Client: My target is a RelE/ParE family toxin of a type II toxin-antitoxin system from Acidobacteriota: MATHLIYEGRLFKIYAWKEKDSCQVLDFLSKLDEESNNDSKRLVYLIQRTASVGIIKNERQSRLLENGIYEFKAPNTSRILYFFDKGSIIICTHGFGGKHGAGKTVKKEIERATEIKDRYLRGKNDVKNKKQK

My starting binder is a nanobody, numbered sequentially: QVQLVESGGGLVQAGGSLRLSCAASGRTHSIFRMGWFRQAPGKERESVAAILIFSGKTHYADSVKGRFTISRDNSKNTVYLQMNSLKPEDTAVYYCAARDLFLLSDPGEYDYWGQGTQVTVSS

Structure prediction before any mutation:
């Protein structure tokens, strides 16, 4: 199980899912920044606001999808998917961009985020059991 | 609140080598890009090299390609600039800079800067 703390607000700690030496969320945001795509600033703002103030109610900016997976959505259609965990924790699974609001493409990304959530929860339980010894 | 401290500068003969280090401290978890810049007297500061902290992807100015190598040690929050085949034209103050995910100044800008380290290449 691997996560990287990216922001600590008053209400939530925000982590990004990390695989070995790669953090897709940070790489995605870095790419947007290098392309001068203002979606990077908007997604970062949404992360900070959620961590500091709580769940964003504006559905154009963030909403619940399915399987407990939420989205942050920026005006140029970039998105970061995330889920909540106990202890005031948010895990961002990955980012993706595109003009697609098509259900088929978004459904694949929800499936990916759900698989990451399942791996996170399984790995967390394994570590917790060992430490309580 | 990130601090950058450069080291490794000095005087070296043309053709020689130096290795600069930049240690980052403080709240570094959201630093995703670091770079080296240099400024010679009477000239504008210019980009030398940059590295993405997680992927390791690098970029170099044309004037230093093949001679300089940027690298990272994430366990020490440190980046290095290996400078080989130094020329008098490389004489400058070298600055380390870092870009923070949650500050994201204007594109191409860096959010934190070190105080600089002098590199002098003599003939």
């Amino acid at each position: 199980m691997a996560t990287h703390l990216i922001y600590e607000g008053r209400l939530f700690k925000i982590y990004a899912w990390k695989e070995k030496d790669s953090c897709q969320v940070l790489d995605f945001l870095s790419k947007l920044d290098e392309e001068s795509n203002n979606d990077s600033k908007r997604l970062v703002y949404l992360i900070q606001r959620t961590a500091s103030v709580g769940i964003i109610k504006n559905e154009r900016q963030s909403r619940l999808l399915e399987n407990g997976i939420y989205e942050f959505k920026a005006p140029n259609t970039s998105r970061i998917l995330y889920f909540f965990d106990k202890g005031s924790i948010i895990i961002c699974t990955h980012g993706f961009g595109g003009k697609h609001g098509a259900g088929k493409t978004v459904k694949k990304e929800i499936e990916r985020a759900t698989e990451i959530k399942d791996r996170y929860l399984r790995g967390k339980n394994d570590v917790k059991n060992k430490k309580q010894k | 609140q990130v601090q950058l401290v450069e080291s490794g500068g000095g005087l070296v003969q043309a053709g020689g080598s130096l290795r600069l280090s930049c240690a980052a401290s403080g709240r570094t978890h959201s630093i995703f890009r670091m770079g080296w810049f240099r400024q010679a007297p009477g000239k504008e500061r210019e980009s030398v090299a940059a590295i993405l902290i997680f992927s390791g992807k690098t970029h170099y100015a044309d004037s230093v390609k093949g001679r300089f190598t940027i690298s990272r040690d994430n366990s020490k929050n440190t980046v290095y600039l290996q400078m080989n085949s130094l020329k008098p034209e490389d004489t400058a103050v070298y600055y380390c800079a870092a870009r923070d995910l949650f500050l994201l100044s204007d594109p191409g800008e860096y959010d934190y800067w070190g105080q600089g380290t002098q590199v002098t290449v003599s003939s």

How does it sit?

Consultant: All structures and outcomes here are computed, not measured. CDR3 lies against the target's helices, with Phe102 also reaching a strand. CDR1 meets that strand, and Phe54 of CDR2 rests nearby. The binder's Arg33 and Arg99 both form salt bridges with target Asp33.

Client: Take L52H+R99L+L101F. Leu52 grazes target Ser30 and Glu34, Arg99 pairs with Asp33, and Leu101 contacts Leu26, Leu29 and Val44. Is binding preserved?

Consultant: No, predicted binding falls sharply, and the mutant cannot be placed reliably. Losing the salt bridge may contribute, but the substitutions can't be separated.

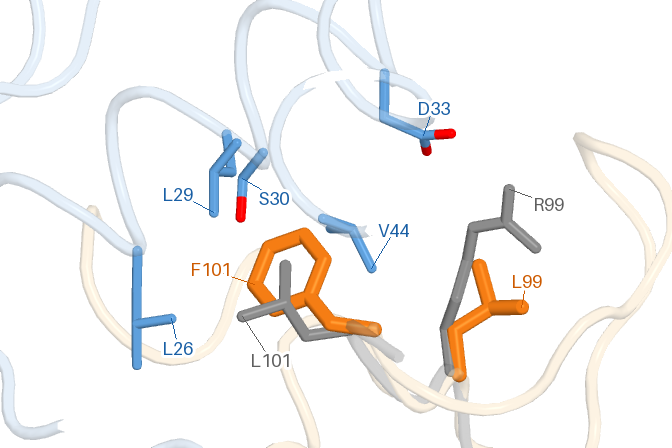
L101F and R99L near target Leu26, Leu29, Asp33 and Val44, with old side chains gray, new ones orange and target residues blue. In every panel, a dashed line is a polar contact in that particular model; only those that persist from model to model count as bonds in the text.

Client: His29 makes a backbone hydrogen bond to target His4 and touches Ile6. Does H29M strengthen binding?

Consultant: No, predicted binding stays about the same. Methionine keeps both contacts and adds target Leu5. A backbone bond presumably needs no particular side chain.

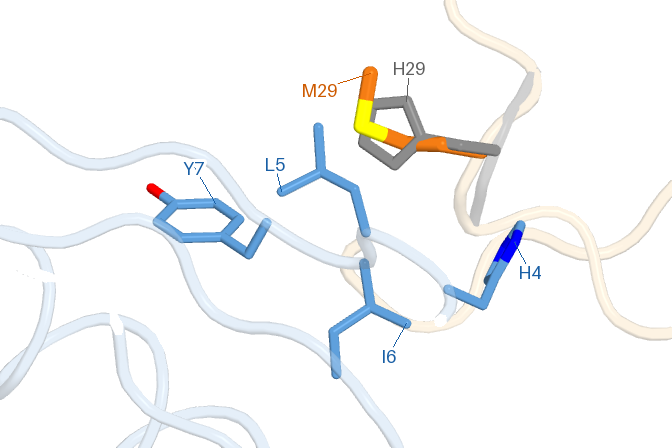
H29M beside target His4, Leu5 and Ile6.

Client: H29Q+L101I+D106S changes His29 and Leu101 again, plus Asp106, which brushes target Lys41. Is binding diminished?

Consultant: No, it is predicted to hold. Gln29 keeps only the backbone bond, Ile101 touches only target Leu29, and Ser106 has no steady partner. The lost contacts seem dispensable.

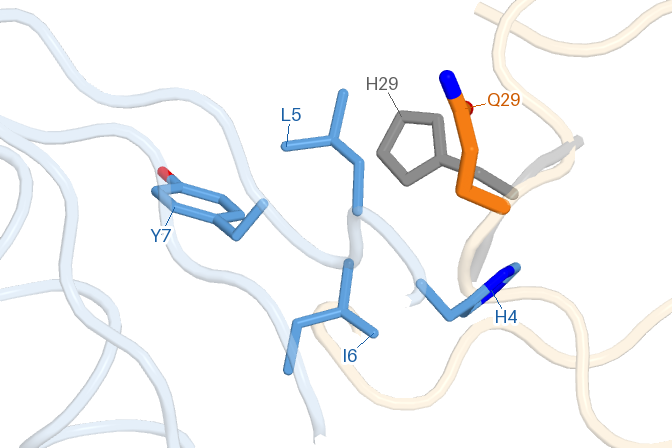
H29Q beside target His4, Leu5 and Ile6.

Client: Pro107 rests against target Ser36. True or false: P107I would favor binding.

Consultant: False; predicted binding is essentially unaffected. Isoleucine also reaches target Asp33 and Lys41, but these polar neighbors probably offer a hydrocarbon little.

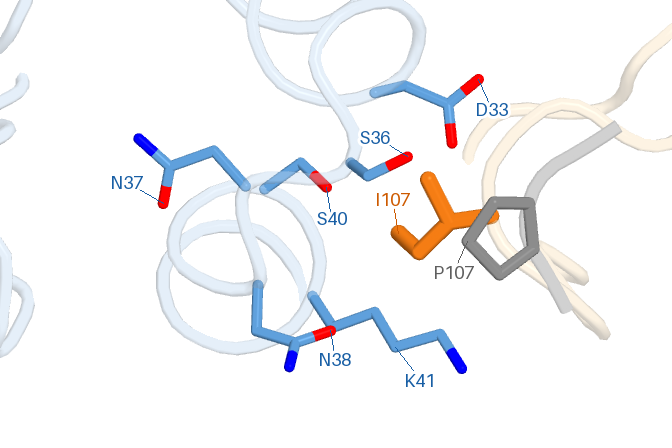
P107I near target Asp33, Ser36 and Lys41.

Client: R99Y+L101M+L104K replaces the Arg99 salt bridge, hydrophobic Leu101, and Leu104, which lies against target Ser40, Lys41 and Val44. How does it rank?

Consultant: Below the parent sequence in predicted binding. Met101 stays engaged, but Tyr99 and Lys104 find no lasting contact. The missing bridge and a positive charge near target Lys41 are both plausible causes.

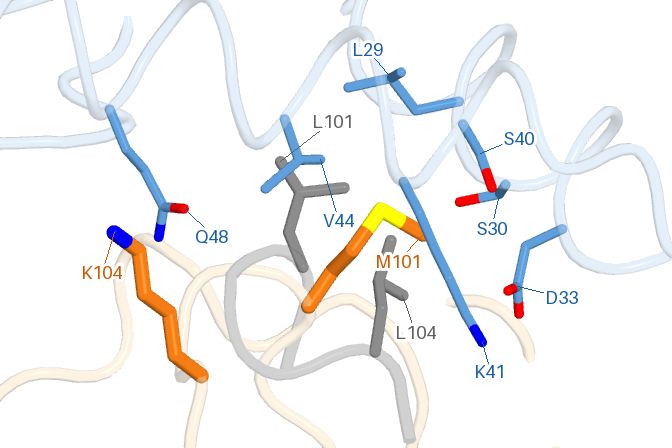
L101M and L104K near target Leu29, Asp33, Lys41 and Val44.

Client: Is binding preserved if that same leucine changes alone, in L104F?

Consultant: Yes, essentially preserved in the prediction. Phenylalanine keeps target Lys41 and Val44 and trades Ser40 for Gln48, so this helix face apparently accepts either hydrophobic side chain.

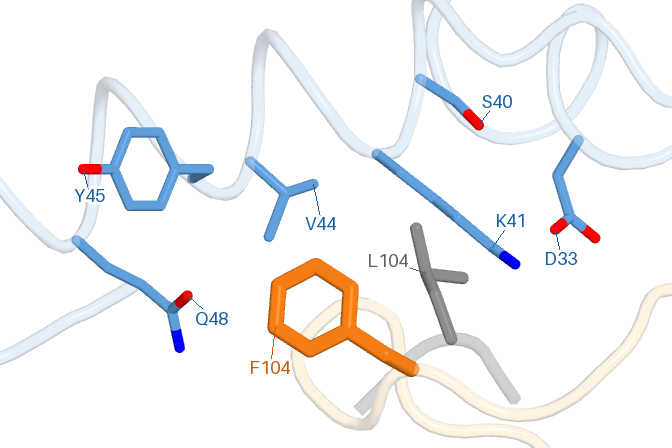
L104F near target Lys41, Val44 and Gln48.

Client: Binder Arg33 pairs with target Asp33. Does R33K strengthen binding?

Consultant: No, computed binding hardly moves. Lysine loses the bridge and only skims target Glu34. Keeping a positive charge near these acids may suffice.

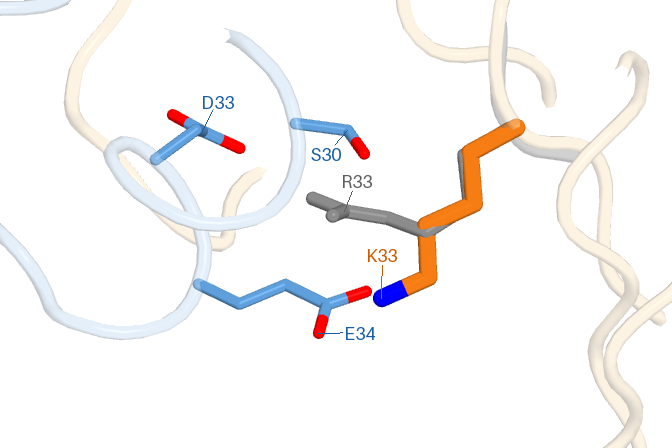
R33K near target Asp33 and Glu34.

Client: Phe54 touches target His4, Cys23 and Leu26. Does F54V diminish binding?

Consultant: No, it is predicted to be undiminished. Valine keeps all three and adds target Lys18. Binder His29 loses its contacts while Leu52 and Lys57 meet target Asp27, so gains may offset losses.

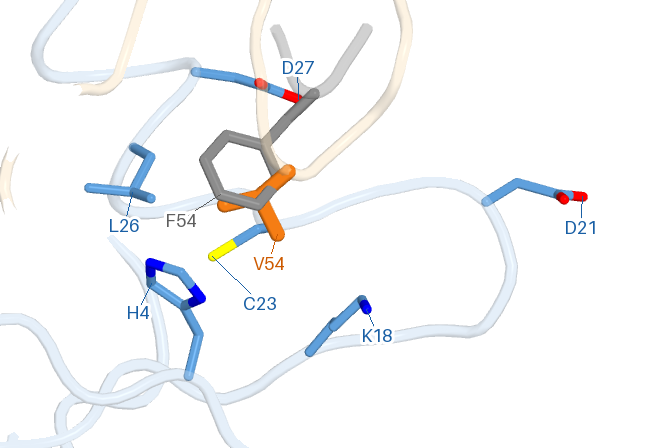
F54V near target His4, Lys18, Cys23 and Leu26.

Client: Back to Pro107, against target Ser36. True or false: P107R would favor binding.

Consultant: False; no real change is expected. Arginine touches the same serine and gains no salt bridge, suggesting a tolerant position.

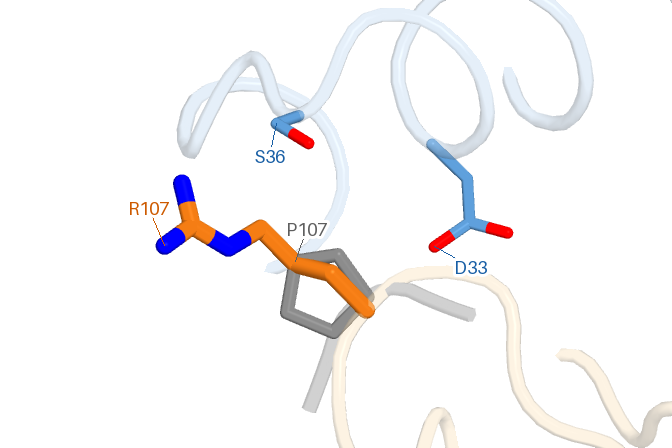
P107R near target Asp33 and Ser36.

Client: Binder Ser30 just reaches target Ile6. Where does S30W rank?

Consultant: Below the parent sequence, as modelled. Tryptophan presses against Ile6 and hydrogen-bonds to its backbone, while binder His29 loses that residue. The contacts don't explain the drop; the ring may be too bulky.

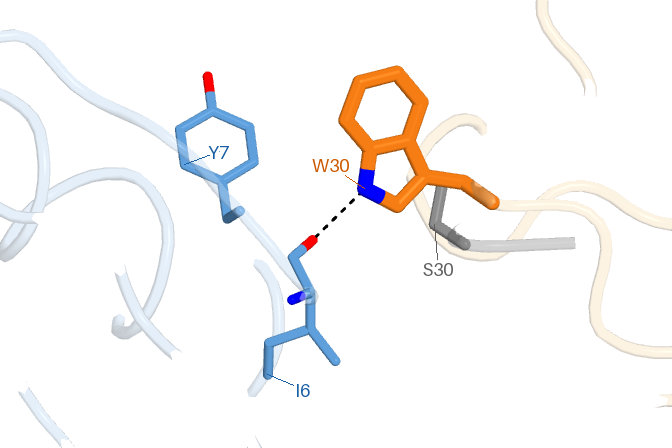
S30W beside target Ile6 and Tyr7.

Client: Phe32 leans on target Ser30. Is binding preserved in F32T?

Consultant: Preserved and improved, in the prediction, so this becomes the parent sequence. Threonine touches target Leu26 instead. Binder Phe102 gains a backbone hydrogen bond to target Gln48, and Asp106 a salt bridge to Lys41, while Leu101 trades Val44 for Asp33. Removing the ring may let CDR3 settle better.

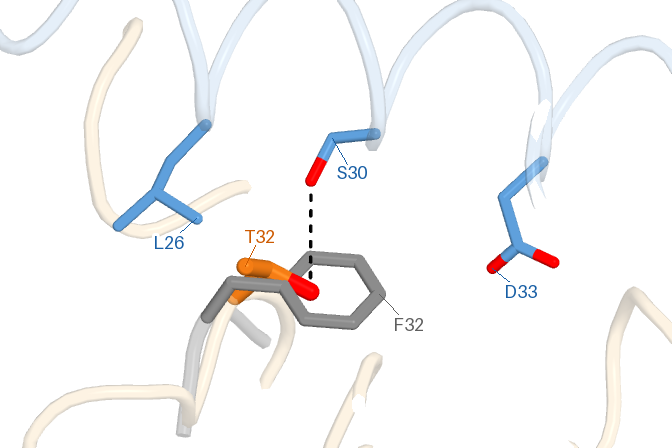
F32T near target Leu26, Ser30 and Asp33.

Client: Now S30M+F54Y+L101M. Binder Ser30 grazes target Ile6, Phe54 touches His4, Cys23 and Leu26, and Leu101 meets Leu29 and Asp33. Does it strengthen binding?

Consultant: No, predicted binding is about level. Met30 reaches target Ile6 and Leu26, Tyr54 hydrogen-bonds to His4 and adds Asp27, and Met101 keeps leucine's partners. Binder Thr32 loses target Leu26, and opposing effects could be cancelling.

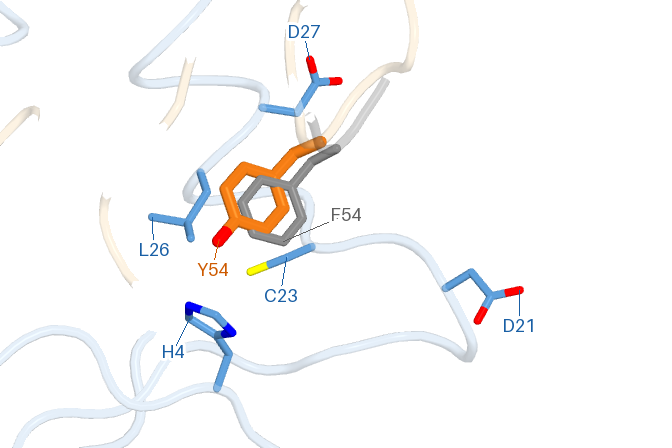
F54Y near target His4, Cys23, Leu26 and Asp27.

Client: Phe102 nestles among target Ile6, Tyr7, Val44, Ile47 and Gln48. Is binding diminished in F102Y?

Consultant: Yes, predicted binding is greatly diminished. Tyrosine hydrogen-bonds to the backbone of target Ile6 but loses packing with Ile47 and Gln48. This largely hydrophobic pocket probably accommodates a hydroxyl poorly, even when it finds a partner.

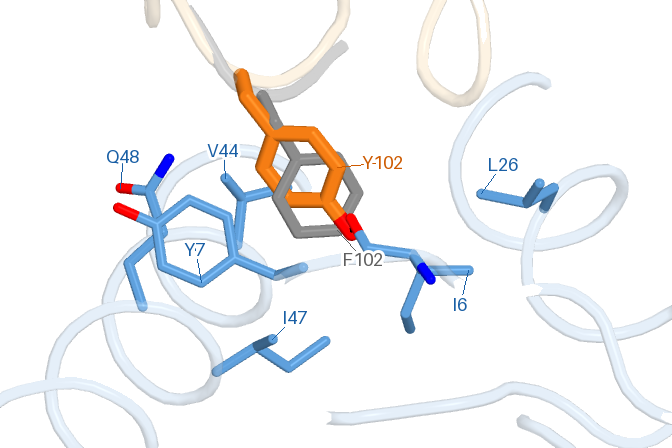
F102Y among target Ile6, Tyr7, Val44, Ile47 and Gln48.

Client: Asp106 now pairs with target Lys41. True or false: D106N would favor binding.

Consultant: False; computed binding stays much the same. The bridge disappears, while binder Gly108 gains a backbone hydrogen bond to target Asp33. Either that compensates or the bridge contributes little.

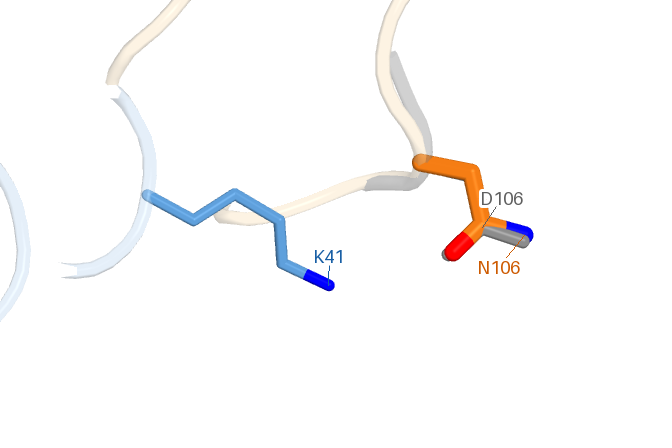
D106N beside target Lys41.

Client: How does F54Y rank alone, replacing the ring against target His4, Cys23 and Leu26?

Consultant: Above the parent sequence in predicted binding, so it is carried forward. Tyrosine trades target His4 for Asp27, and binder Leu101 regains target Val44. A ring with a polar tip seems to suit this mixed patch, and S30M or L101M may have masked the benefit earlier.

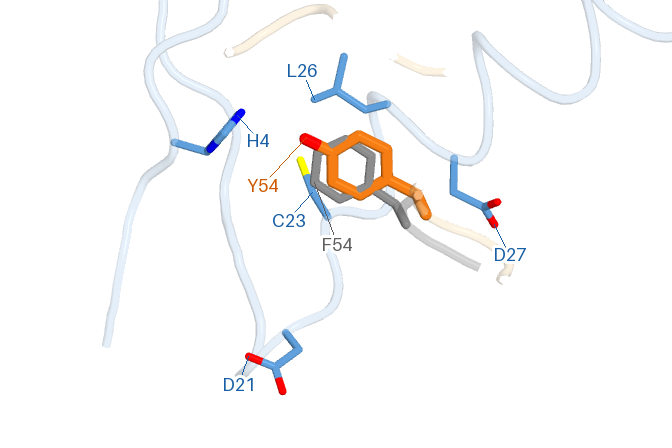
F54Y alone, near target His4, Cys23, Leu26 and Asp27.

Client: Consider L52R+S105N+P107I. Leu52 touches target Glu34, Ser105 makes a backbone hydrogen bond to Lys41, and Pro107 rests on Ser36. Is binding preserved?

Consultant: It is predicted to improve, making this the parent sequence. Arg52 lies along the target helix, forming salt bridges with Asp27 and Glu34. Asn105 loses the hydrogen bond, Ile107 adds target Asp33 and Lys41, and Tyr54 gains a backbone bond with Cys23. Since P107I alone changed little earlier, charge pairing by Arg52 is the likeliest cause, though it isn't isolated.

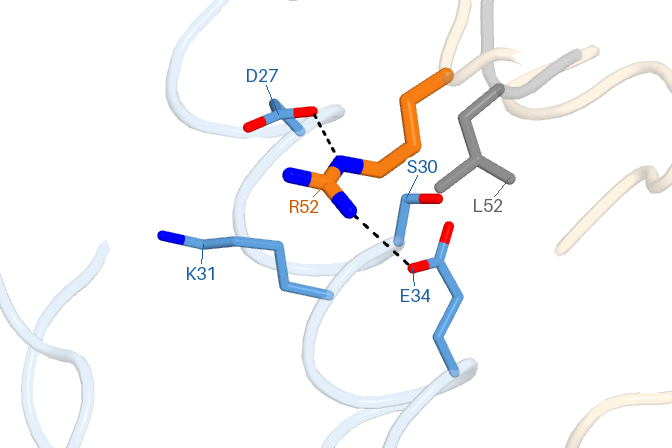
L52R near target Asp27, Ser30, Lys31 and Glu34.

Client: Next is R33F+L101M+G108K. Binder Arg33 now bridges target Asp33 and Glu34, Leu101 meets Leu29 and Asp33, and Gly108's backbone bonds to Asp33. Does it strengthen binding?

Consultant: No, predicted binding gets far weaker. Phe33 loses both bridges, Met101 keeps its partners, and Lys108 bonds to target Ser36 instead. Unlike lysine at 33, phenylalanine offers the acids no charge, which may matter, as may replacing the flexible glycine.

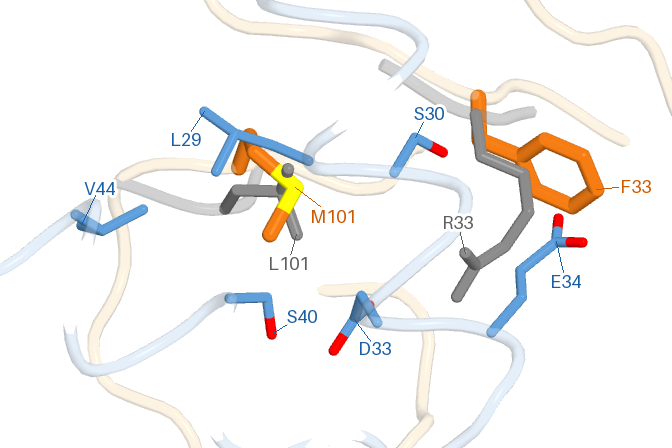
L101M and R33F near target Leu29, Asp33 and Glu34.

Client: In S30A+L104W+D106G, binder Ser30 and Asp106 only brush target Ile6 and Lys41, while Leu104 contacts Lys41, Val44, Tyr45 and Gln48. Is binding diminished?

Consultant: Yes, severely, in the prediction. Ala30 still grazes target Ile6, but Trp104 and Gly106 make no stable contact, and Ile107 loses target Asp33 and Ser36. Tryptophan may be too large where phenylalanine fits, or glycine may loosen CDR3.

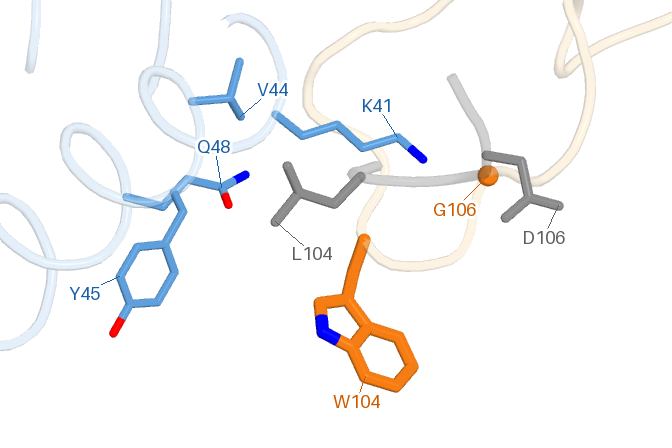
L104W and D106G near target Lys41, Val44, Tyr45 and Gln48.

Client: Which design is best overall?

Consultant: F32T+L52R+F54Y+S105N+P107I has a confidently modelled interface and far better predicted binding than the start: QVQLVESGGGLVQAGGSLRLSCAASGRTHSITRMGWFRQAPGKERESVAAIRIYSGKTHYADSVKGRFTISRDNSKNTVYLQMNSLKPEDTAVYYCAARDLFLLNDIGEYDYWGQGTQVTVSS

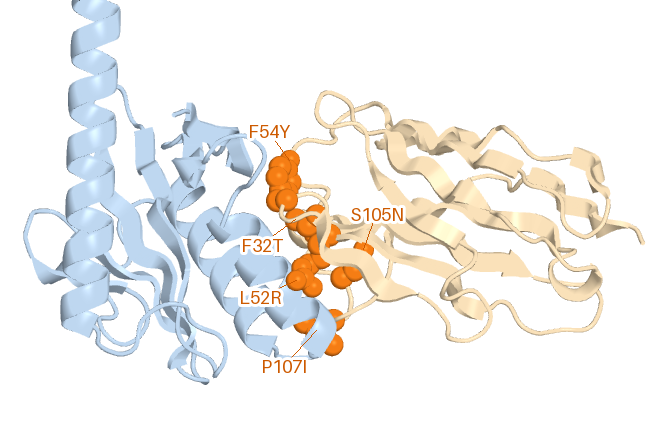
The final complex, with the target pale blue, the binder pale orange and side chains that differ from the start as orange spheres.

Client: So what does this target want?

Consultant: The predictions favor positive charge facing its acidic helix: binder Arg52 against target Asp27 and Glu34, Arg33 against Asp33 and Glu34, and Arg99 against Asp33. They favor phenylalanine at binder position 102, in the pocket by target Ile6, Tyr7 and Val44, with leucine or phenylalanine at 104 and an aliphatic residue at 101. Tyrosine suits 54, and threonine is preferred to phenylalanine at 32. Binder positions 29 and 107 look tolerant.

They disfavor tyrosine at 102 and tryptophan at 30, despite the added hydrogen bonds. Removing the charge at 33 or 99, or putting lysine or tryptophan at 104, also looks risky, though that evidence comes only from combined substitutions.